Mutating a minibinder against a Knr4/Smi1-like protein

The target was a Knr4/Smi1-like domain-containing protein from Bacillales. Its binding site consisted mostly of loops and helices, with many acidic side chains and a few hydrophobic ones.

Target sequence: MTRFTETNGPLSMEQIEKFESKHGITLPDQYKGFLQEFNGGRPVPKMFKISDEQGPDIVRLFFGIGDMYGNLDENIKIYEDRLPIGFVPIGNDPGGNLICIGTDEEFAGKIYFWDHEEEPEDPDDMSNVYLIANSFSDFLVQMYENPYT

Starting minibinder, 65 residues: MAKNLSPEELKALRKYARSFVDRAKQGLATPEQIRAVIDEFEKSGLTFNRQFIVRLRRILEERAQ

Structure prediction before any mutation:
Amino acid sequence: MTRFTETNGPLSMEQIEKFESKHGITLPDQYKGFLQEFNGGRPVPKMFKISDEQGPDIVRLFFGIGDMYGNLDENIKIYEDRLPIGFVPIGNDPGGNLICIGTDEEFAGKIYFWDHEEEPEDPDDMSNVYLIANSFSDFLVQMYENPYT
Amino acid sequence: MAKNLSPEELKALRKYARSFVDRAKQGLATPEQIRAVIDEFEKSGLTFNRQFIVRLRRILEERAQ
């Protein structure tokens, strides 16, 4: 079972709905459950595979709603013109790459890795994007411990 | 409007929305044009248009100040 440290406390559904209205997005239910209970934090275990070719990475931090360091509002603003439409940045790795969740149409509910080092001229080309899980819960379950610890 | 859009059609509509918002940010759309596109997006039934409605309303609010 995935655990979280450095969480930001629980949120009410009202707070989450205000956040959704503020950004014009509908967050997947499983991810809203995470926000409601933890509101961001550092996962344990934290390793995942980007793809067979790209190899492993870690989640440094899942962002939360609020004014904390690593918050959703700030990251949405920073990346709104750089991410594919329908992607919300929900976490990062140590290198500045993003874990994103799809929020609309064909992307809804899916979890993606966004490689900041391979950013295309047109964000919607998605050439630097990797599907890493079909739901937030599946993403959490697939994460594992560093084999050298 | 069209309800069962292909991935290609969705990509084109996303690109249209991004392009219009960019023009609005640059001052290349009148308030009347912005309001008309907001109304179009509200009627579209497309989830991704909701985020652009928020951005366009913000632009209108900023210009009213």
């Amino acid at each position: 079972m995935t655990r979280f440290t450095e969480t930001n406390g629980p949120l009410s559904m009202e707070q989450i709905e205000k956040f959704e209205s503020k950004h014009g997005i509908t967050l997947p239910d499983q991810y809203k459950g995470f926000l409601q209970e933890f509101n961001g934090g550092r996962p344990v275990p934290k390793m995942f595979k980007i793809s067979d070719e790209q190899g492993p990475d870690i989640v440094r931090l899942f962002f939360g709603i609020g004014d904390m360091y690593g918050n959703l509002d700030e990251n949405i603003k920073i990346y709104e013109d750089r991410l594919p439409i329908g992607f919300v940045p929900i976490g990062n790795d140590p290198g500045g790459n993003l874990i994103c969740i799809g929020t609309d149409e064909e992307f809804a509910g899916k979890i993606y890795f966004w490689d900041h080092e391979e950013e295309p001229e047109d964000p919607d080309d998605m050439s630097n994007v990797y599907l890493i899980a079909n739901s937030f819960s599946d993403f959490l379950v697939q994460m594992y411990e560093n084999p050298y610890t | 409007m069209a309800k069962n859009l292909s991935p290609e059609e969705l990509k084109a509509l996303r690109k249209y929305a991004r392009s219009f918002v960019d023009r609005a940010k640059q001052g290349l759309a009148t308030p009347e044009q912005i309001r008309a596109v907001i109304d179009e997006f509200e009627k579209s039934g497309l989830t991704f248009n909701r985020q652009f409605i928020v951005r366009l309303r913000r632009i209108l609010e900023e210009r009213a100040q």

All structures and outcomes here were computed, not measured, with each effect judged by comparing predicted interfaces. Each design was made from the template, meaning the best binder so far.

The first design combined D22A and N49L. Binder Asp22, in helix 1, sat near the like-charged target Asp81, while Asn49, in helix 3, had no steady contact. With these mutations, the binder was predicted to grip the target about the same, and the template stayed. Neither new residue engaged the target, and any relief of repulsion may have been offset by binder Arg14 losing its salt bridges.

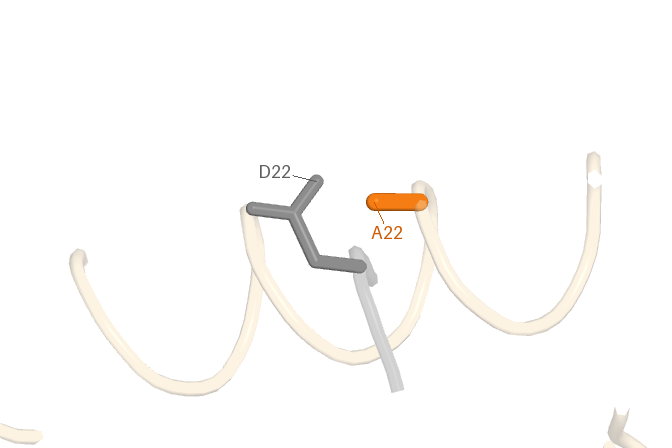
D22A, with the old side chain gray and the new one orange; target residues, blue in close-ups, were too distant to draw. In every panel, a dashed line is a polar contact in that particular model; the text goes by what most predictions agree on, which may be fewer bonds.

Next came R18E and R50E. Binder Arg18, in helix 1, hydrogen-bonded to the target's Leu83 backbone, lay against Ile85 and paired with Asp124; Arg50, in helix 3, rested on target Gly24. After these mutations, the binder showed a large loss in predicted affinity. It could not be placed reliably, plausibly because the acidic site repelled the new glutamates.

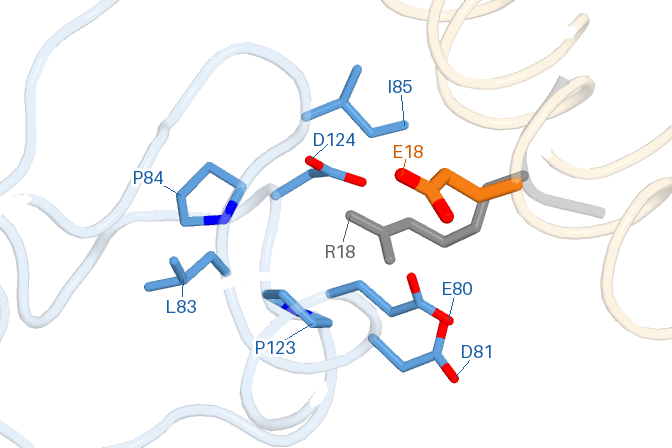
R18E overlaid on the template's pose, near target Leu83, Ile85 and Asp124.

K11L and F48R changed a helix 1 lysine that grazed target Asp124 and Asp125, and a helix 3 phenylalanine lying against target Ile85, Asp104 and Glu105. In the model, this form performed worse than the template. Binder Arg48 formed salt bridges with target Asp104 and Glu105 but left Ile85, and binder Leu11 made no steady contact. Charge pairing may have been a poor substitute for hydrophobic packing.

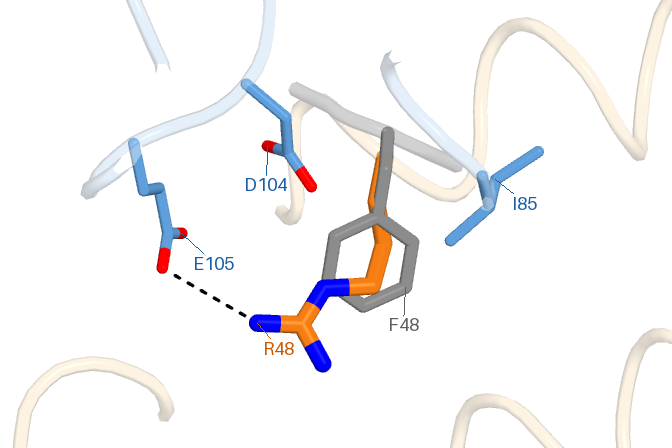
F48R beside target Ile85, Asp104 and Glu105.

R14Q and R18L replaced binder Arg18 and its helix 1 neighbor Arg14, which touched target Ile85 and Phe107 and paired with Asp104 and Glu106. The mutations appeared to impair modelled binding severely. No dependable pose emerged, suggesting that neutral side chains could not supply the arginines' attraction to the acidic surface.

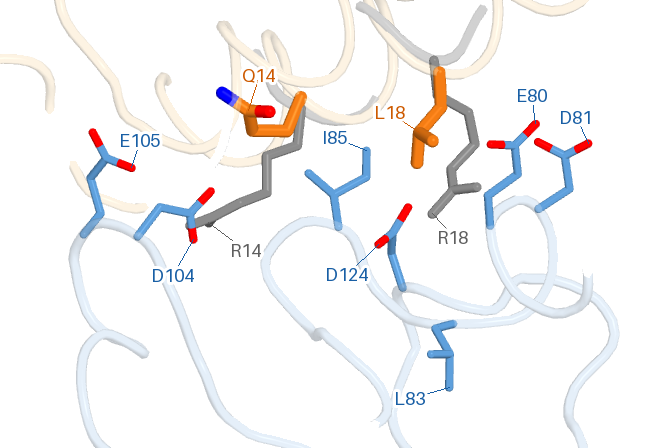
R14Q and R18L overlaid on the template's pose, near target Ile85, Asp104 and Asp124.

R50Y and F52W altered helix 3, where Arg50 met target Gly24 and Phe52 met target Ile85. Calculations indicated that the pair was roughly neutral toward complex formation, and it was not kept. Binder Tyr50 only brushed the glycine, while Trp52 still covered the isoleucine, so a larger aromatic ring seemed tolerable there.

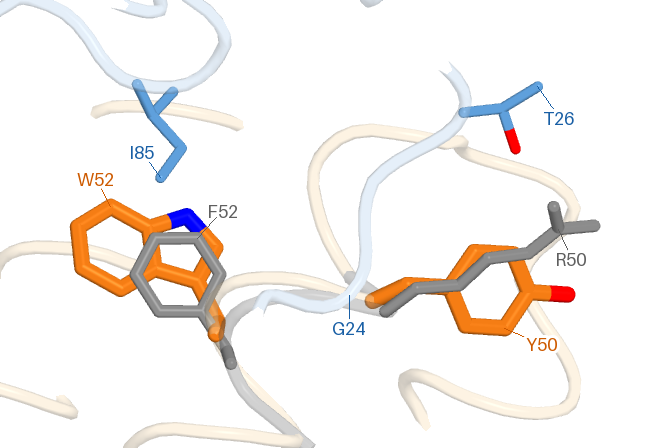
R50Y and F52W with target Gly24, Thr26 and Ile85.

L46K and F48K put lysines at binder Leu46, a loop residue skimming target Glu105, and at Phe48, on target Ile85, Asp104 and Glu105. With them, the binder was predicted to grip worse. Its Lys48 kept touching all three, bonding with both acids, but Lys46 found no partner and Arg14 lost target Ile85 and Asp104. A charge beside the hydrophobic isoleucine may have been costly, though neither mutation was tested alone.

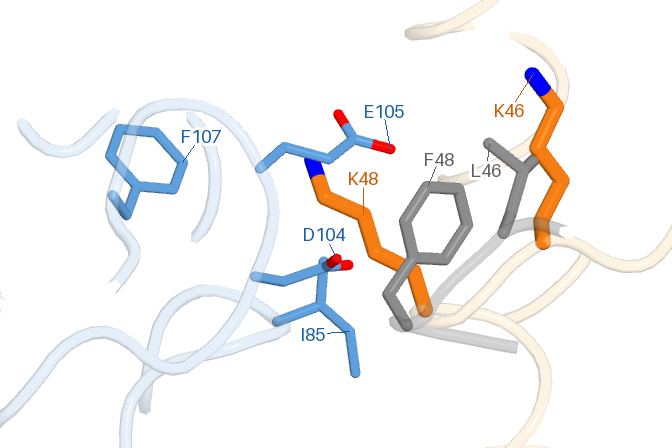
F48K and L46K near target Ile85, Asp104 and Glu105.

R14Y, Q51L and R55N came together. Binder Arg14 paired with target Asp104 and Glu106; in helix 3, Gln51 shared a backbone hydrogen bond with target Gly24, and Arg55 touched target Glu80 and paired with Asp81. After these mutations, predicted affinity fell far below the template's. The binder had no convincing placement, perhaps because two arginines facing acids were gone.

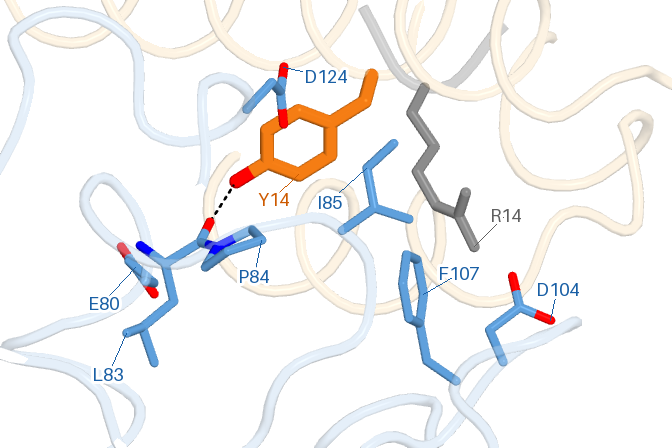
R14Y near target Ile85, Asp104, Phe107 and Asp124.

Y16E and Q51E changed binder Tyr16, a helix 1 residue without steady contact, and Gln51, the backbone partner of target Gly24. This form performed better in the model and became the template. Binder Glu51 nestled against target Ile25 and Ile85 and hydrogen-bonded to the Gly86 backbone, while binder Glu16 stayed off the interface. A backbone amide can hold a carboxylate even on an acidic surface, which may explain the gain, although Y16E could have contributed indirectly.

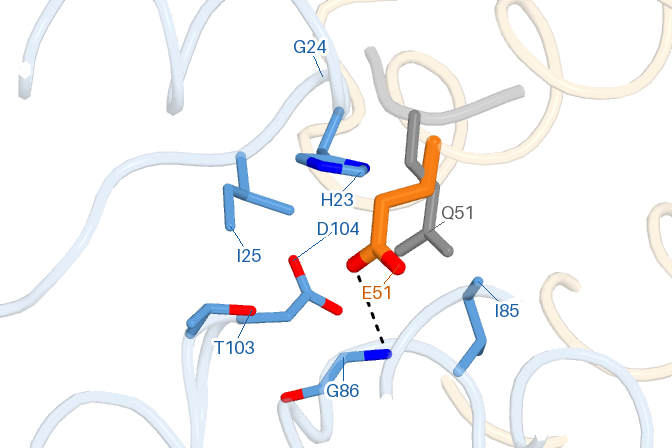
Q51E among target Gly24, Ile25, Ile85 and Gly86.

L10K and F41W replaced Leu10, which touched target Glu105 from helix 1, and Phe41, off the interface in helix 2. They appeared to impair predicted binding. Binder Lys10 formed a salt bridge with that glutamate, but Arg14 and Phe48 lost contacts with target Asp104. The bulky tryptophan, also off the interface, may have disturbed the binder's own packing.

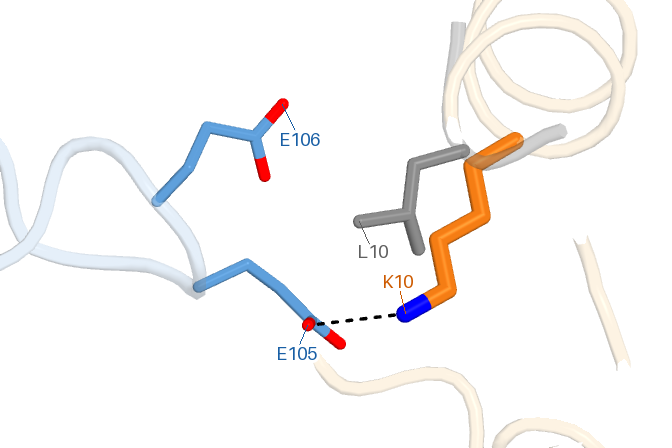
L10K beside target Glu105 and Glu106.

Another design joined L10K to Q33E, in helix 2, and N49L. Of the old residues, only Leu10 steadily touched the target, at Glu105. Calculations indicated that the trio strongly disfavored complex formation. The lysine's salt bridge formed again, but binder Phe48 slipped off target Ile85. The other new residues made no steady contacts, leaving the size of the loss largely unexplained.

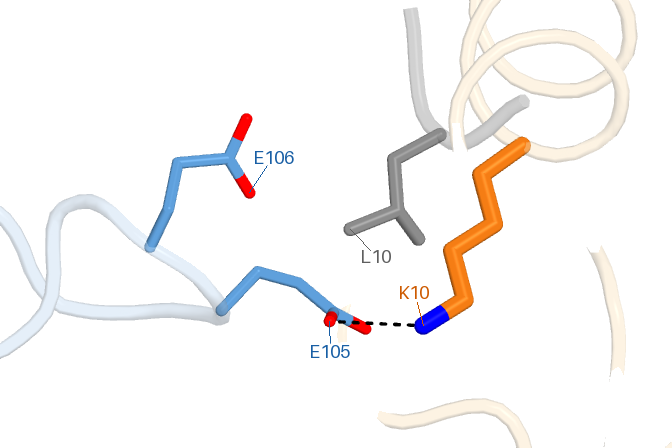
L10K with target Glu105 and Glu106.

R14M, R18A and F52G removed both helix 1 arginines, partners of target Asp104, Glu106 and Asp124, along with a ring on target Ile85. With these mutations, the binder was expected to grip far worse. No reliable pose was found, probably because charge pairing and hydrophobic cover were stripped away together.

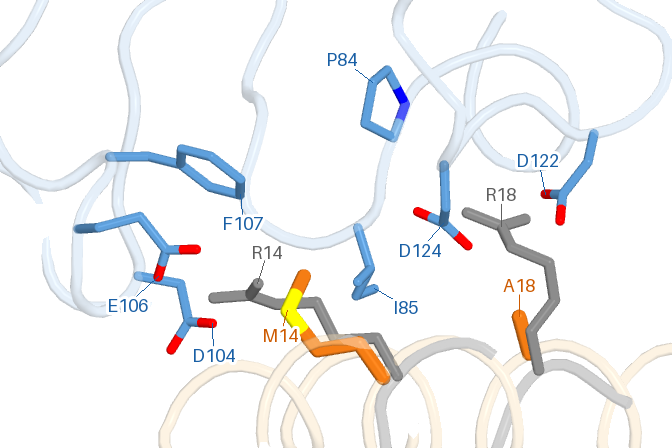
R18A and R14M overlaid on the template's pose, near target Ile85, Asp104 and Asp124.

L46V and I59V shortened binder side chains in the loop and helix 3, neither steadily touching the target. Afterward, the binder showed a loss in computed affinity. The valines made no steady contact either, yet binder Arg14 and Arg55 lost salt bridges to target Asp104 and Asp81, respectively. Altered internal packing was a possible cause.

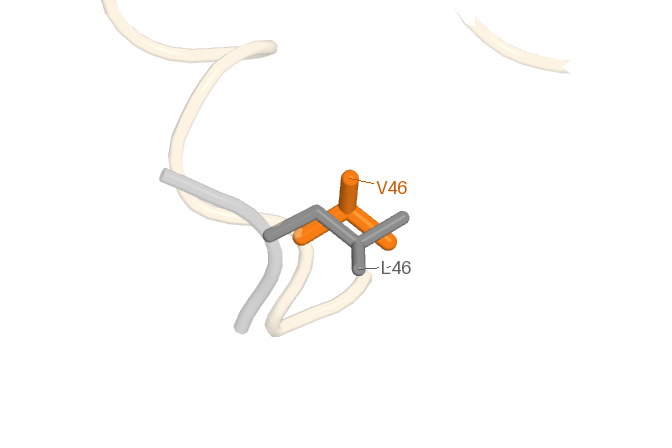
L46V, with no target residue near enough to draw.

M1H and F52S changed the binder's first residue, which touched target Glu105, and Phe52, which lay on target Ile85. This form performed far worse than the template in the model. Neither replacement held a contact, and binder Glu51 also lost target Ile85. Small, polar serine probably left that hydrophobic spot poorly covered.

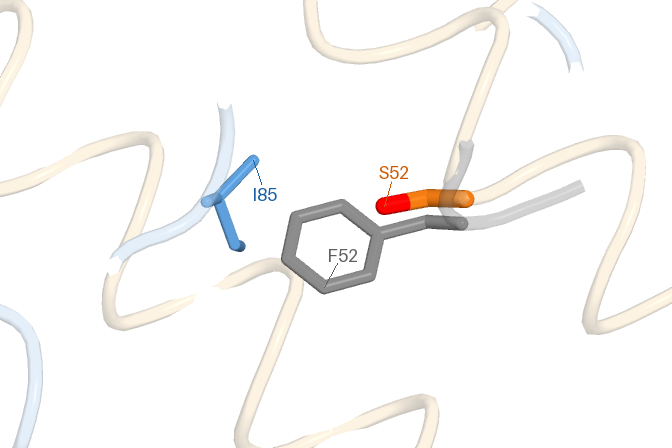
F52S beside target Ile85.

D22A and V54A placed alanines at binder Asp22, by now without steady contact, and Val54, which touched target His23 from helix 3. They appeared to improve predicted binding, and both entered the template. Binder Ala54 still touched the histidine, Thr47 gained a hydrogen bond to target Glu105, and Arg55 paired with target Glu80, although binder Leu10 and Arg14 lost contacts. A smaller side chain may have let helix 3 settle, or removing an acid may have eased repulsion.

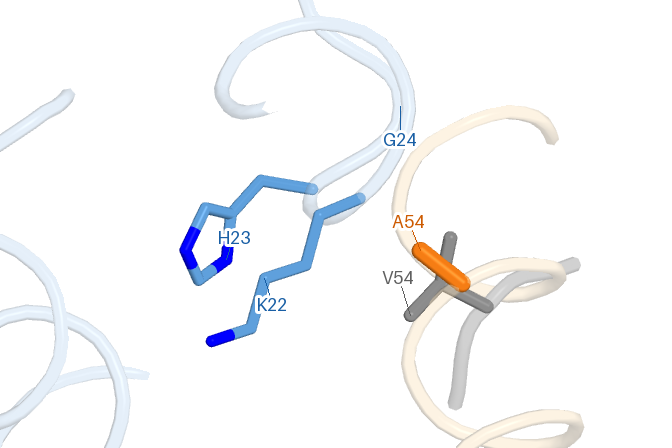
V54A near target Lys22, His23 and Gly24.

P31D, T47S and A54V followed. Binder Pro31, in helix 2, had no steady contact, Thr47 hydrogen-bonded to target Asp104 and Glu105, and Ala54 touched target His23. Calculations indicated that the set disfavored complex formation. Serine kept the hydrogen bonds and valine reached target Lys22 as well as His23, so these contacts did not explain the loss. Extra bulk or the added acid could have been responsible.

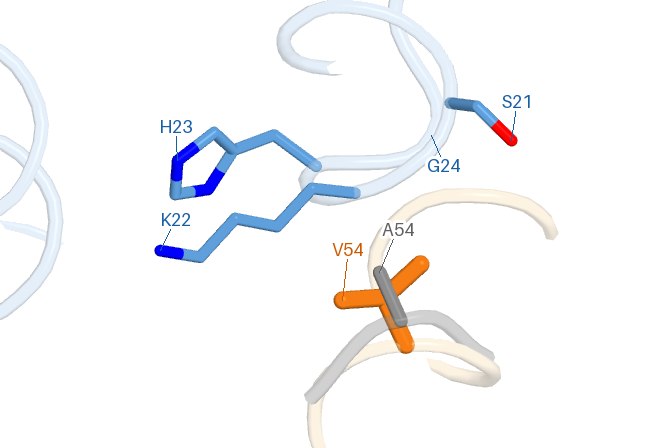
A54V near target Ser21, Lys22, His23 and Gly24.

R14M and F52W changed two binder residues on target Ile85, with Arg14 now also paired to target Asp124. With them, the binder was predicted to grip worse. Its Met14 touched the aspartate without a salt bridge, Trp52 stayed on the isoleucine, and Glu62 lost its pairing with target Lys77. Since F52W had seemed tolerable earlier, the missing arginine was the likelier cause.

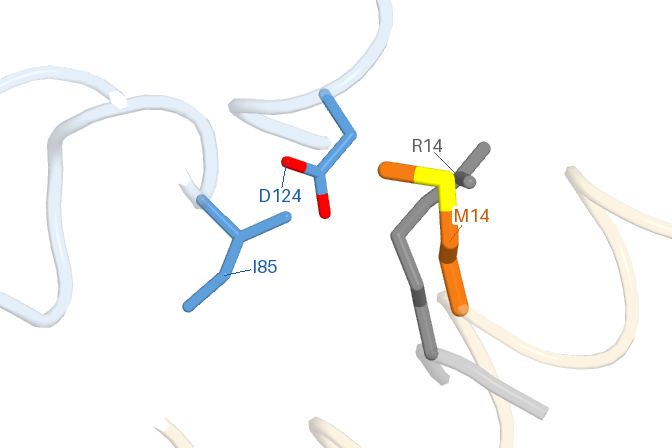
R14M beside target Ile85 and Asp124.

L10K, P31N and L46V changed three binder residues with no steady target contact in this template. After these mutations, the binder showed a gain in predicted affinity, and all three were kept. The only new contact was a salt bridge from Lys10 to target Glu105. It plausibly helped, but L10K and L46V had each appeared in losing designs, so any benefit seemed to depend on the accompanying residues.

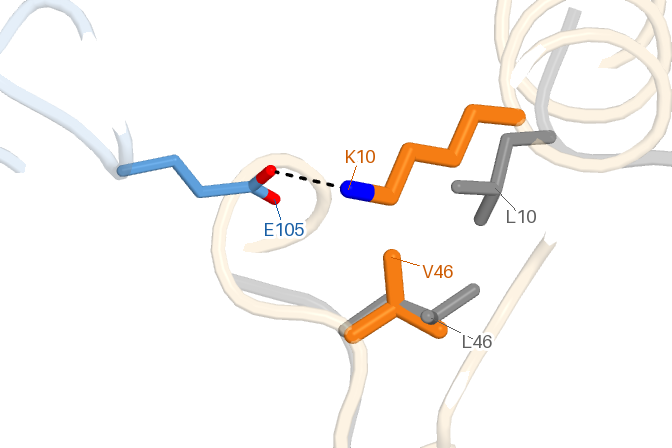
L10K and L46V with target Glu105.

K11R and F48H replaced binder Lys11, paired with target Asp125, and Phe48, which lay on target Ile85 and made a backbone hydrogen bond to Asp104. In the model, this form performed far worse than the template. Binder Arg11 switched to target Asp122, and His48 kept the isoleucine contact but lost the hydrogen bond. The smaller, more polar ring may have fitted poorly, though K11R could share the blame.

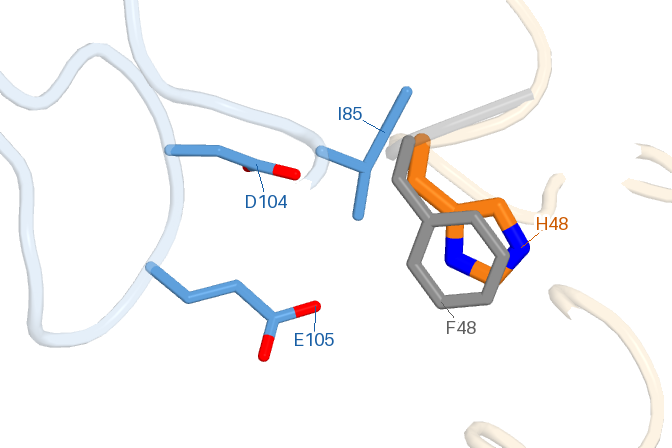
F48H beside target Ile85, Asp104 and Glu105.

The best design overall carried L10K, Y16E, D22A, P31N, L46V, Q51E and V54A. It was predicted to bind far better than the starting binder, with a confidently modelled interface.

Final sequence: MAKNLSPEEKKALRKEARSFVARAKQGLATNEQIRAVIDEFEKSGVTFNREFIARLRRILEERAQ

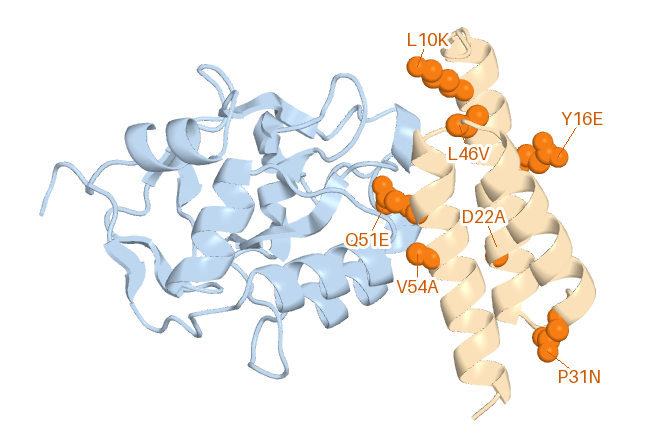
The final complex, with the target pale blue, the binder pale orange and side chains that differ from the start as orange spheres.

The predictions favored a binder that covered target Ile85 with hydrophobic rings and met the surrounding acids with positive charges. Binder Phe48 and Phe52 supplied the rings. On helix 1, Arg14 and Arg18 paired with target Asp124, while Lys10, Lys11 and Lys25 reached other acids. On helix 3, the favored arrangement had Thr47 donating and accepting polar contacts at target Asp104 and Glu105, Glu51 bonded to the target's Gly86 backbone, a small Ala54 against target His23, and Arg55 paired with target Glu80.

The changes to avoid were replacing binder Arg14 or Arg18, putting a charged or polar residue at position 48, and shrinking position 52. Every design that did so was predicted to bind worse, even when it gained salt bridges. Because mutations always came in groups, these preferences remained inferences about each position.